The binder covers a surface of a bacterial response regulatory domain-containing protein where several helices meet two proline-containing loops. Exposed nonpolar side chains and backbone groups lie among mostly positive charges.

Target sequence: MIESRPGPWRIYLVDDRPSNMGFIRDALLTNGHELQTFVDGPTALRSIQQRPPDFVLLDLEMPGMSGMEVLRKIRETDRLSDVIVVVLSAHPKREVEDESRKAGANEVLGKPMPLRLLRKVLLELKLQQ

Starting binder, a 63-residue helical minibinder: SDEEYEKLYEKDRKEFGKDFDALYSLFSKQFLEEVKKSGGKDYEKIFDEELKGFRRFLRKIKQ

This is the structural model for those sequences.
């Protein structure tokens, strides 16, 4: 059993509707993680490339550059290979889950989810690295 | 538990097929409204309470 208090981690939250992520953001801040929130793909990608985070929590449905395109651009960049990408989707169809995993997502979670599950998934993914 | 949540989620998803996405979306909307009313407090408590109600609803419509 793993019962350490992991982190602090640098976590980027990418979602064009900040209210959707606000409760997740607040919970992760309470656990002591460093958070940065982005409302569009291009801005998120620039920051990911400048200072790679430990995790990217990524919504797929954004105007302009989609979350799937963000995921693909991260995985096309060798120096970002250690960035852990968790896709968060309000309606994860099996097809979208499969596509996300094939594109290199480390995990796909439907939202809303228990915050304890999110924390467990982040820890497990970090320990697998 | 987290493992129990995941198992029950996938069970319901399999049983209801494509209807599950629409049903879970209704749960999601109600849950988020309750969390918003609380000012973000008690997220986990509200989630567990709303999920219990949602699963009771699913059991009723399944029969």

All structures and outcomes here are model predictions, not experimental results. Each design is compared with the parent sequence, the best one so far. Mutations always refer to the binder.

## Design 1: L32W, E44D

Binder L32, in helix 2, touches target F23. E44, in helix 3, lies against target P114 and L115, hydrogen-bonds to the L115 and R116 backbone, and forms salt bridges with R116 and R119.

The pair is computed to be favorable and becomes the parent sequence. W32 reaches target N20 and P112 as well as F23, while D44 keeps everything except the R119 bridge. The broader ring may cover more nonpolar surface, though neither mutation is tested alone.

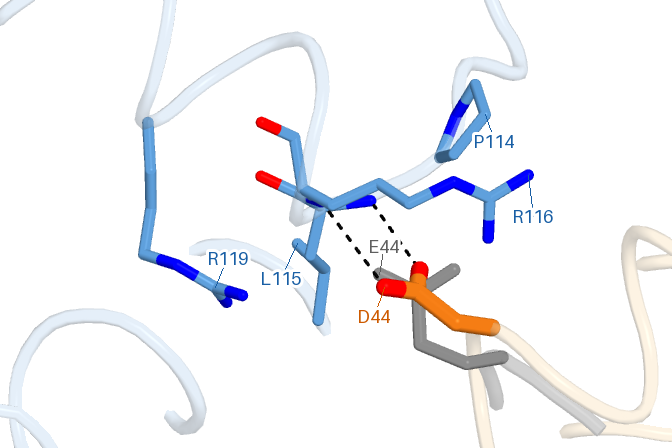
E44D beside target P114, L115, R116 and R119, with the old side chain gray, the new one orange and target residues blue. The close-ups each come from a single predicted structure, whose polar contacts are dashed; the description keeps to bonds found in a majority of the models.

## Design 2: Y5I, E10N, F47L

In helix 1, Y5 touches target L117 and E10 sits near the like charge of target E97. F47, in helix 3, rests on target P112, M113 and P114.

This design is far less likely to bind, by the model, and is discarded. It has no reliable placement on the target. Losing two aromatic rings plausibly weakens the nonpolar contact, but the three effects cannot be separated.

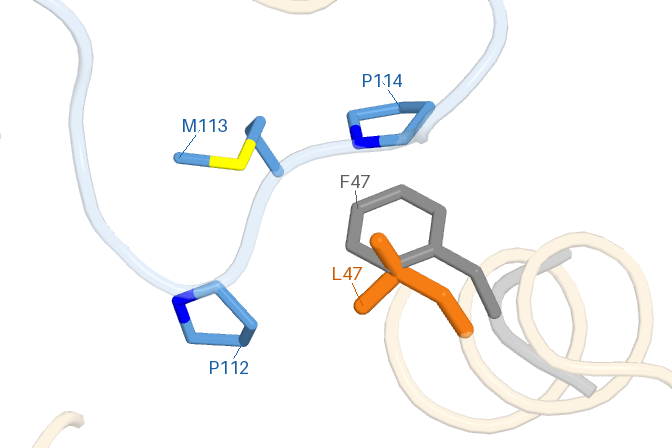
F47L with target P112, M113 and P114.

## Design 3: S28N

S28 is a small helix 2 residue lying against target P112.

Weaker binding is predicted, so serine stays. N28 still touches the proline, but binder Y24 loses its hydrogen bond to the P112 backbone, and Y5 loses target L117. The larger amide may crowd a close fit.

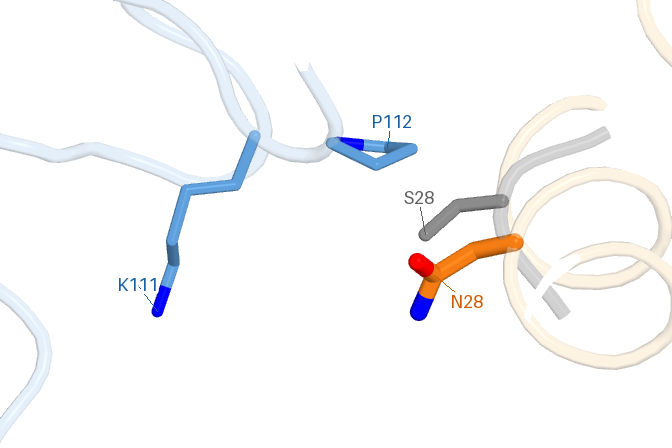
S28N next to target K111 and P112.

## Design 4: D2Q

Near the start of helix 1, D2 forms a salt bridge with target R116 and touches L117.

Predicted binding is about the same, and the parent sequence stands. Q2 keeps the L117 contact without the bridge, while binder Y24 gains contact and a backbone hydrogen bond with target K111. The peripheral charge pair seems dispensable, or its loss is offset.

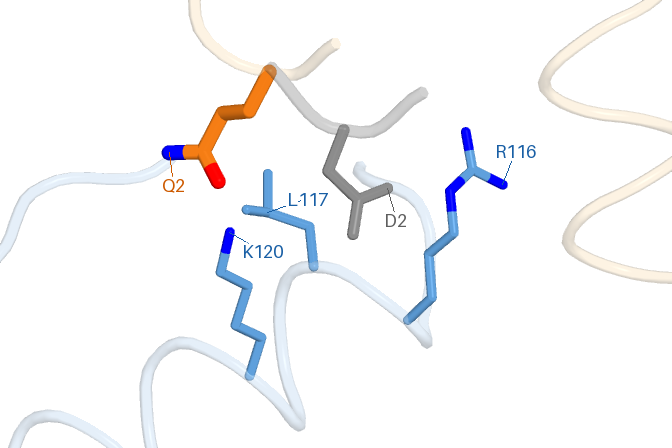
D2Q with target R116, L117 and K120.

## Design 5: E3D, E10K, S28P

Binder E3 has no lasting target contact, E10 is near target E97, and S28 touches target P112.

The combination is computed to be strongly unfavorable and is dropped. The model cannot settle on a complex. Proline is a likely culprit, since it breaks backbone hydrogen bonding within a helix, although the charge reversal at position 10 could contribute.

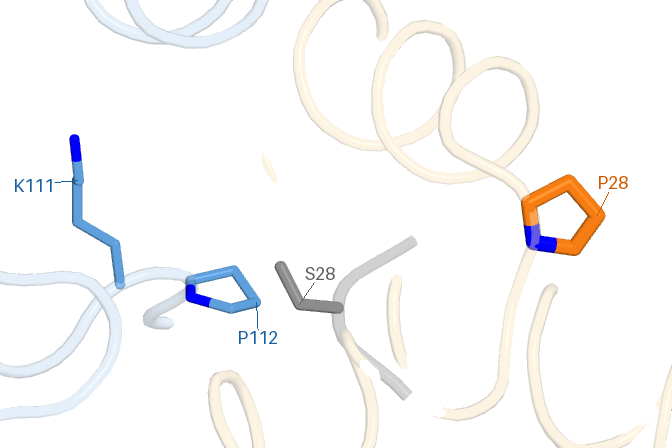
S28P beside target K111 and P112.

## Design 6: S28D

Aspartate alone replaces the serine that lies against target P112.

The result is expected to be a much weaker binder, and S28 is retained. No dependable bound arrangement emerges. Burying a charge against a proline ring is probably costly, and together with S28N this suggests a site suited to something small and neutral.

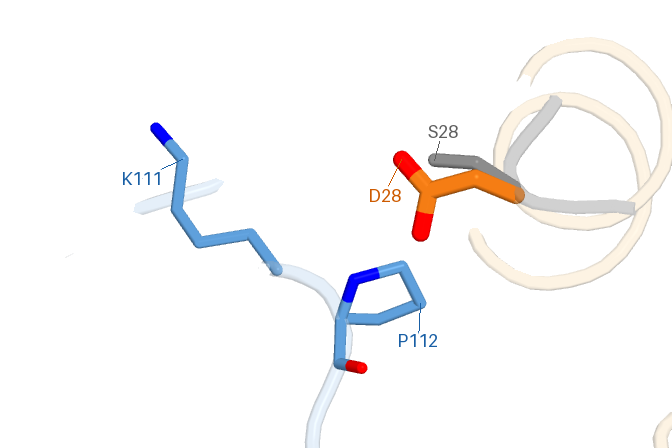
S28D near target K111 and P112.

## Design 7: R13S, G40A, D48P

R13, in helix 1, hydrogen-bonds to the backbone of target P92 and pairs with E97, close to the like charge of R94. Loop residue G40 grazes target F23, and D48 in helix 3 pairs with target R116.

By the model, binding becomes much less likely, and the mutations are not kept. The binder's position is left uncertain. Two salt bridges are removed and a proline enters a helix, either of which could explain the result.

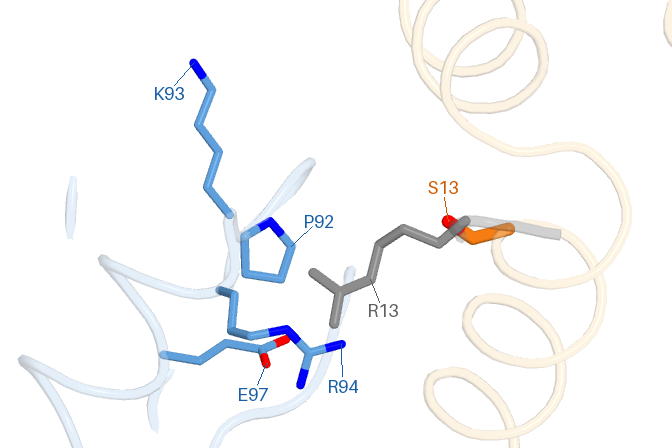
R13S with target P92, K93, R94 and E97.

## Design 8: Y5Q, Y43K, D44N

Binder Y5 touches target L117. Y43, in the loop before helix 3, contacts target F23, P114 and L115 and hydrogen-bonds to the M113 backbone. D44 bonds to the target's L115 and R116 backbone and pairs with R116.

This design is predicted to bind far more weakly and is set aside. No convincing complex forms. Likely causes are the two lost rings and a shift toward positive charge near the target's arginines.

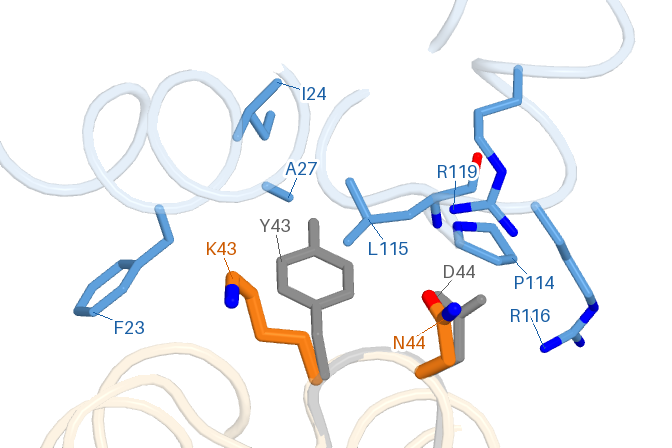
Y43K and D44N with target residues including F23, P114, L115, R116 and R119.

## Design 9: Y24W

Y24, in helix 2, touches target P112 and hydrogen-bonds to its backbone.

Tighter binding is predicted, and this becomes the parent sequence. W24 stays against P112 but hydrogen-bonds to the backbone of target K111 instead. The indole appears to suit this loop by combining a broad nonpolar face with a hydrogen-bond donor.

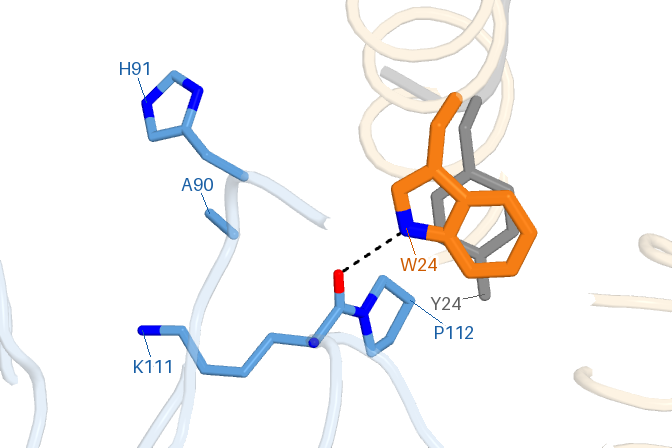
Y24W among target A90, H91, K111 and P112.

## Design 10: S25K

In the parent sequence, S25 of helix 2 makes no persistent target contact.

The mutation is computed to be roughly neutral and is not adopted. K25 makes no lasting contact either, and probably extends into solvent.

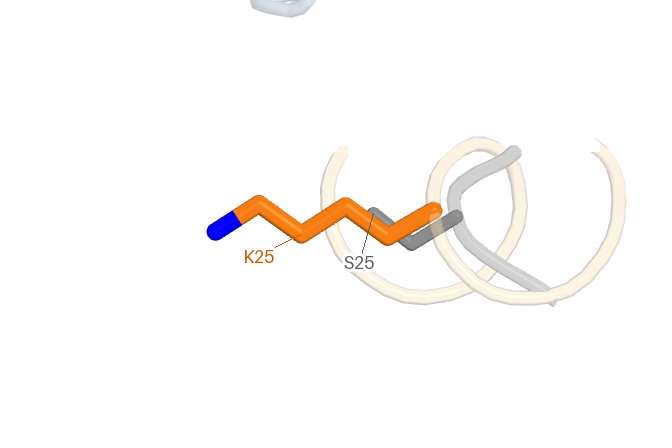
S25K, with no target residue close enough to be drawn.

## Design 11: Y9V, D44N

Y9, in helix 1, brushes target P92. D44 contacts target P114 and L115, accepts backbone hydrogen bonds from L115 and R116, and pairs with R116.

A weaker binder is expected, so the parent sequence remains. V9 has no steady contact, and N44 keeps only the bond to L115. Binder S25 gains a hydrogen bond to target H91, while Y5 loses L117. A neutral amide probably cannot replace a carboxylate beside backbone NH groups and an arginine, though Y9V may share the cost.

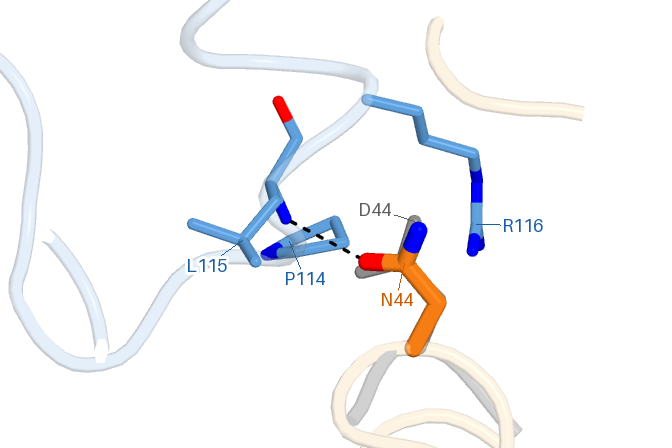
D44N beside target P114, L115 and R116.

## Design 12: E3Y, W24D, D48Y

Binder E3 only grazes target K120. W24 touches target P112 and bonds to the K111 backbone, and D48 pairs with target R116.

These mutations are computed to be highly unfavorable and are abandoned. The model finds no trustworthy binding geometry. Aspartate offers neither the ring nor the donor of tryptophan, which may matter along with the lost salt bridge.

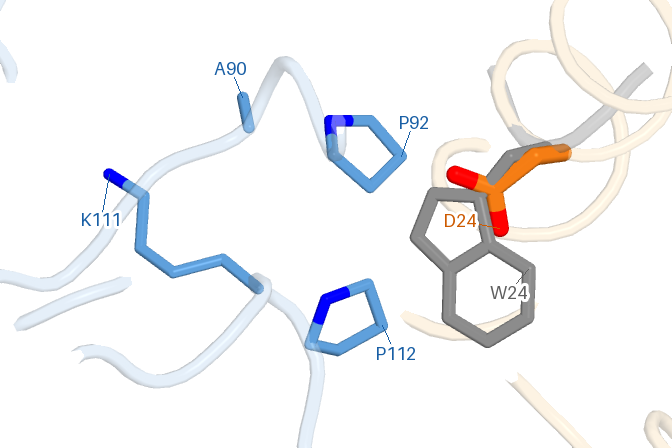
W24D with target A90, P92, K111 and P112.

## Design 13: E6L, G40I, L51F

Binder E6 makes marginal contact with target L117, as G40 does with target F23. L51, in helix 3, has no steady target contact.

The design is more likely to bind, by the model, and becomes the parent sequence. L6 rests against L117, whereas I40 and F51 make no lasting target contact. Binder W24 adds contacts with target P92 and K111, and K41 with D26, while Y43 loses P114. Pairing leucine with leucine is a plausible gain, but indirect effects of the other two mutations cannot be excluded.

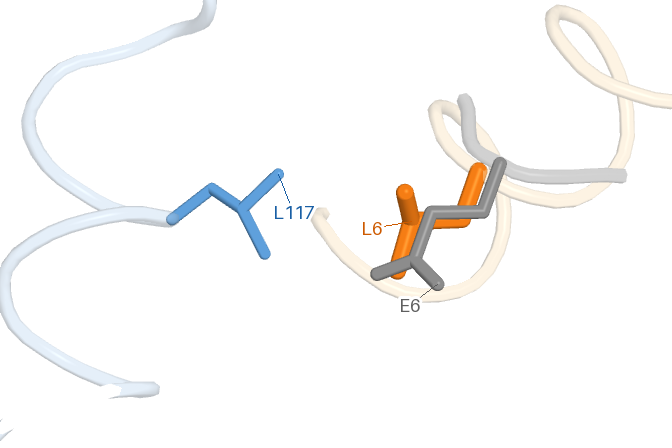
E6L next to target L117.

## Design 14: E10Y, R13S, D48G

Binder E10 now forms a salt bridge with target R94. R13 touches R94, pairs with target E97 and bonds to the P92 backbone, while D48 pairs with target R116.

The model predicts much weaker binding, and the parent sequence is kept. The complex is poorly defined. Removing three salt bridges at once probably costs too much, and glycine may also loosen helix 3.

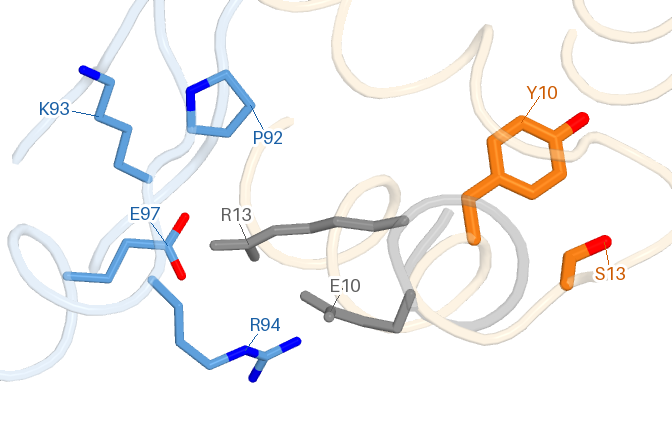
R13S and E10Y with target P92, K93, R94 and E97.

## Design 15: W32L, V35L

On helix 2, W32 spans target F23 and P112, and V35 touches F23.

This is expected to be a far weaker binder and is not carried forward. The binder shifts, and neither leucine holds a target contact. Binder W24 also loses contact with target K111, F27 with P112, and K36 with F23. Leucine at 32 does reach F23 in the starting binder, so the shift may depend on V35L or on the intervening mutations.

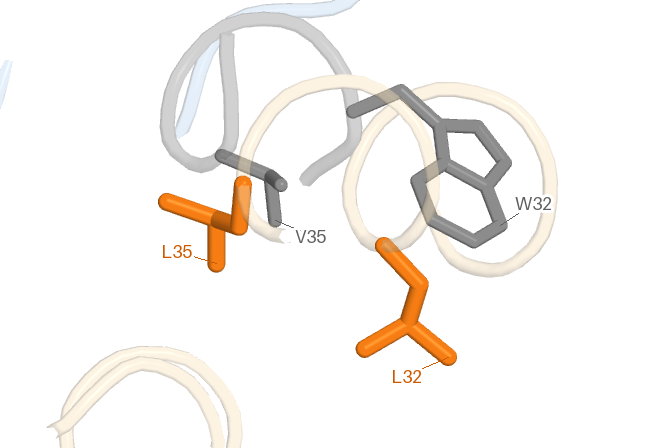
W32L and V35L, with no target residue close enough to be drawn.

## Design 16: Y9F

Binder Y9 lies against target P92, and the mutation removes only its hydroxyl.

The change is computed to be unfavorable, so tyrosine stays. F9 still touches P92. Binder I40 and Y43 gain contact with target F23, and Y43 with P114, while K36 loses F23 and K41 loses D26 and T30. These distant changes do not clearly explain the outcome.

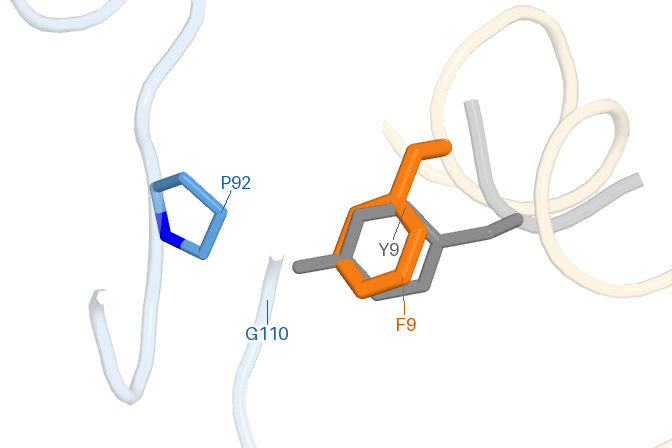
Y9F near target P92 and G110.

## What the predictions favor

The best overall is design 13, which carries E6L, Y24W, L32W, G40I, E44D and L51F and is predicted to be a much stronger binder than the start.

Final binder: SDEEYLKLYEKDRKEFGKDFDALWSLFSKQFWEEVKKSGIKDYDKIFDEEFKGFRRFLRKIKQ

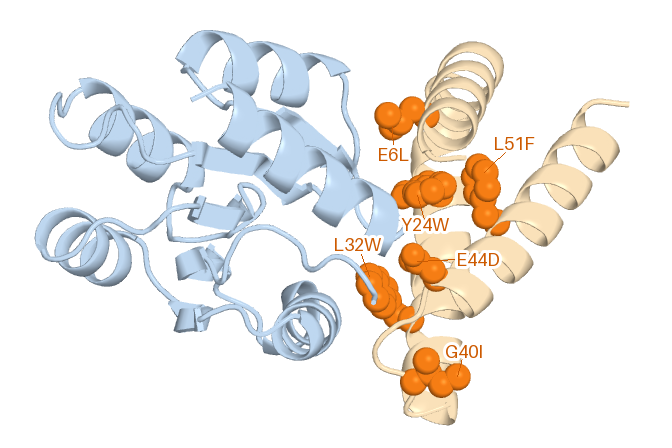
The whole final complex, with the target pale blue, the binder pale orange and side chains that differ from the start as orange spheres.

The predictions favor aromatic cover over the target's P112 to P114 stretch, supplied by binder W24, F27, F31, W32 and F47, with a small, neutral S28 among them. W24 and Y43 also hydrogen-bond to the target backbone. Target F23 takes binder W32 and V35, target L117 takes Y5 and L6, and target P92 takes Y9, where tyrosine is preferred to phenylalanine.

Around this center, the favored designs match charges. Binder D44 meets the backbone of target L115 and R116 and, with D48, pairs with R116, while binder E10 and R13 face target R94 and E97. Support for these pairs comes from combined mutations, so their individual worth is uncertain. Binder positions 2 and 25 tolerate the substitutions tried.

The predictions argue against a larger or charged residue at position 28, prolines within the helices, shrinking the interface aromatics, and removing the charges at positions 13, 44 and 48.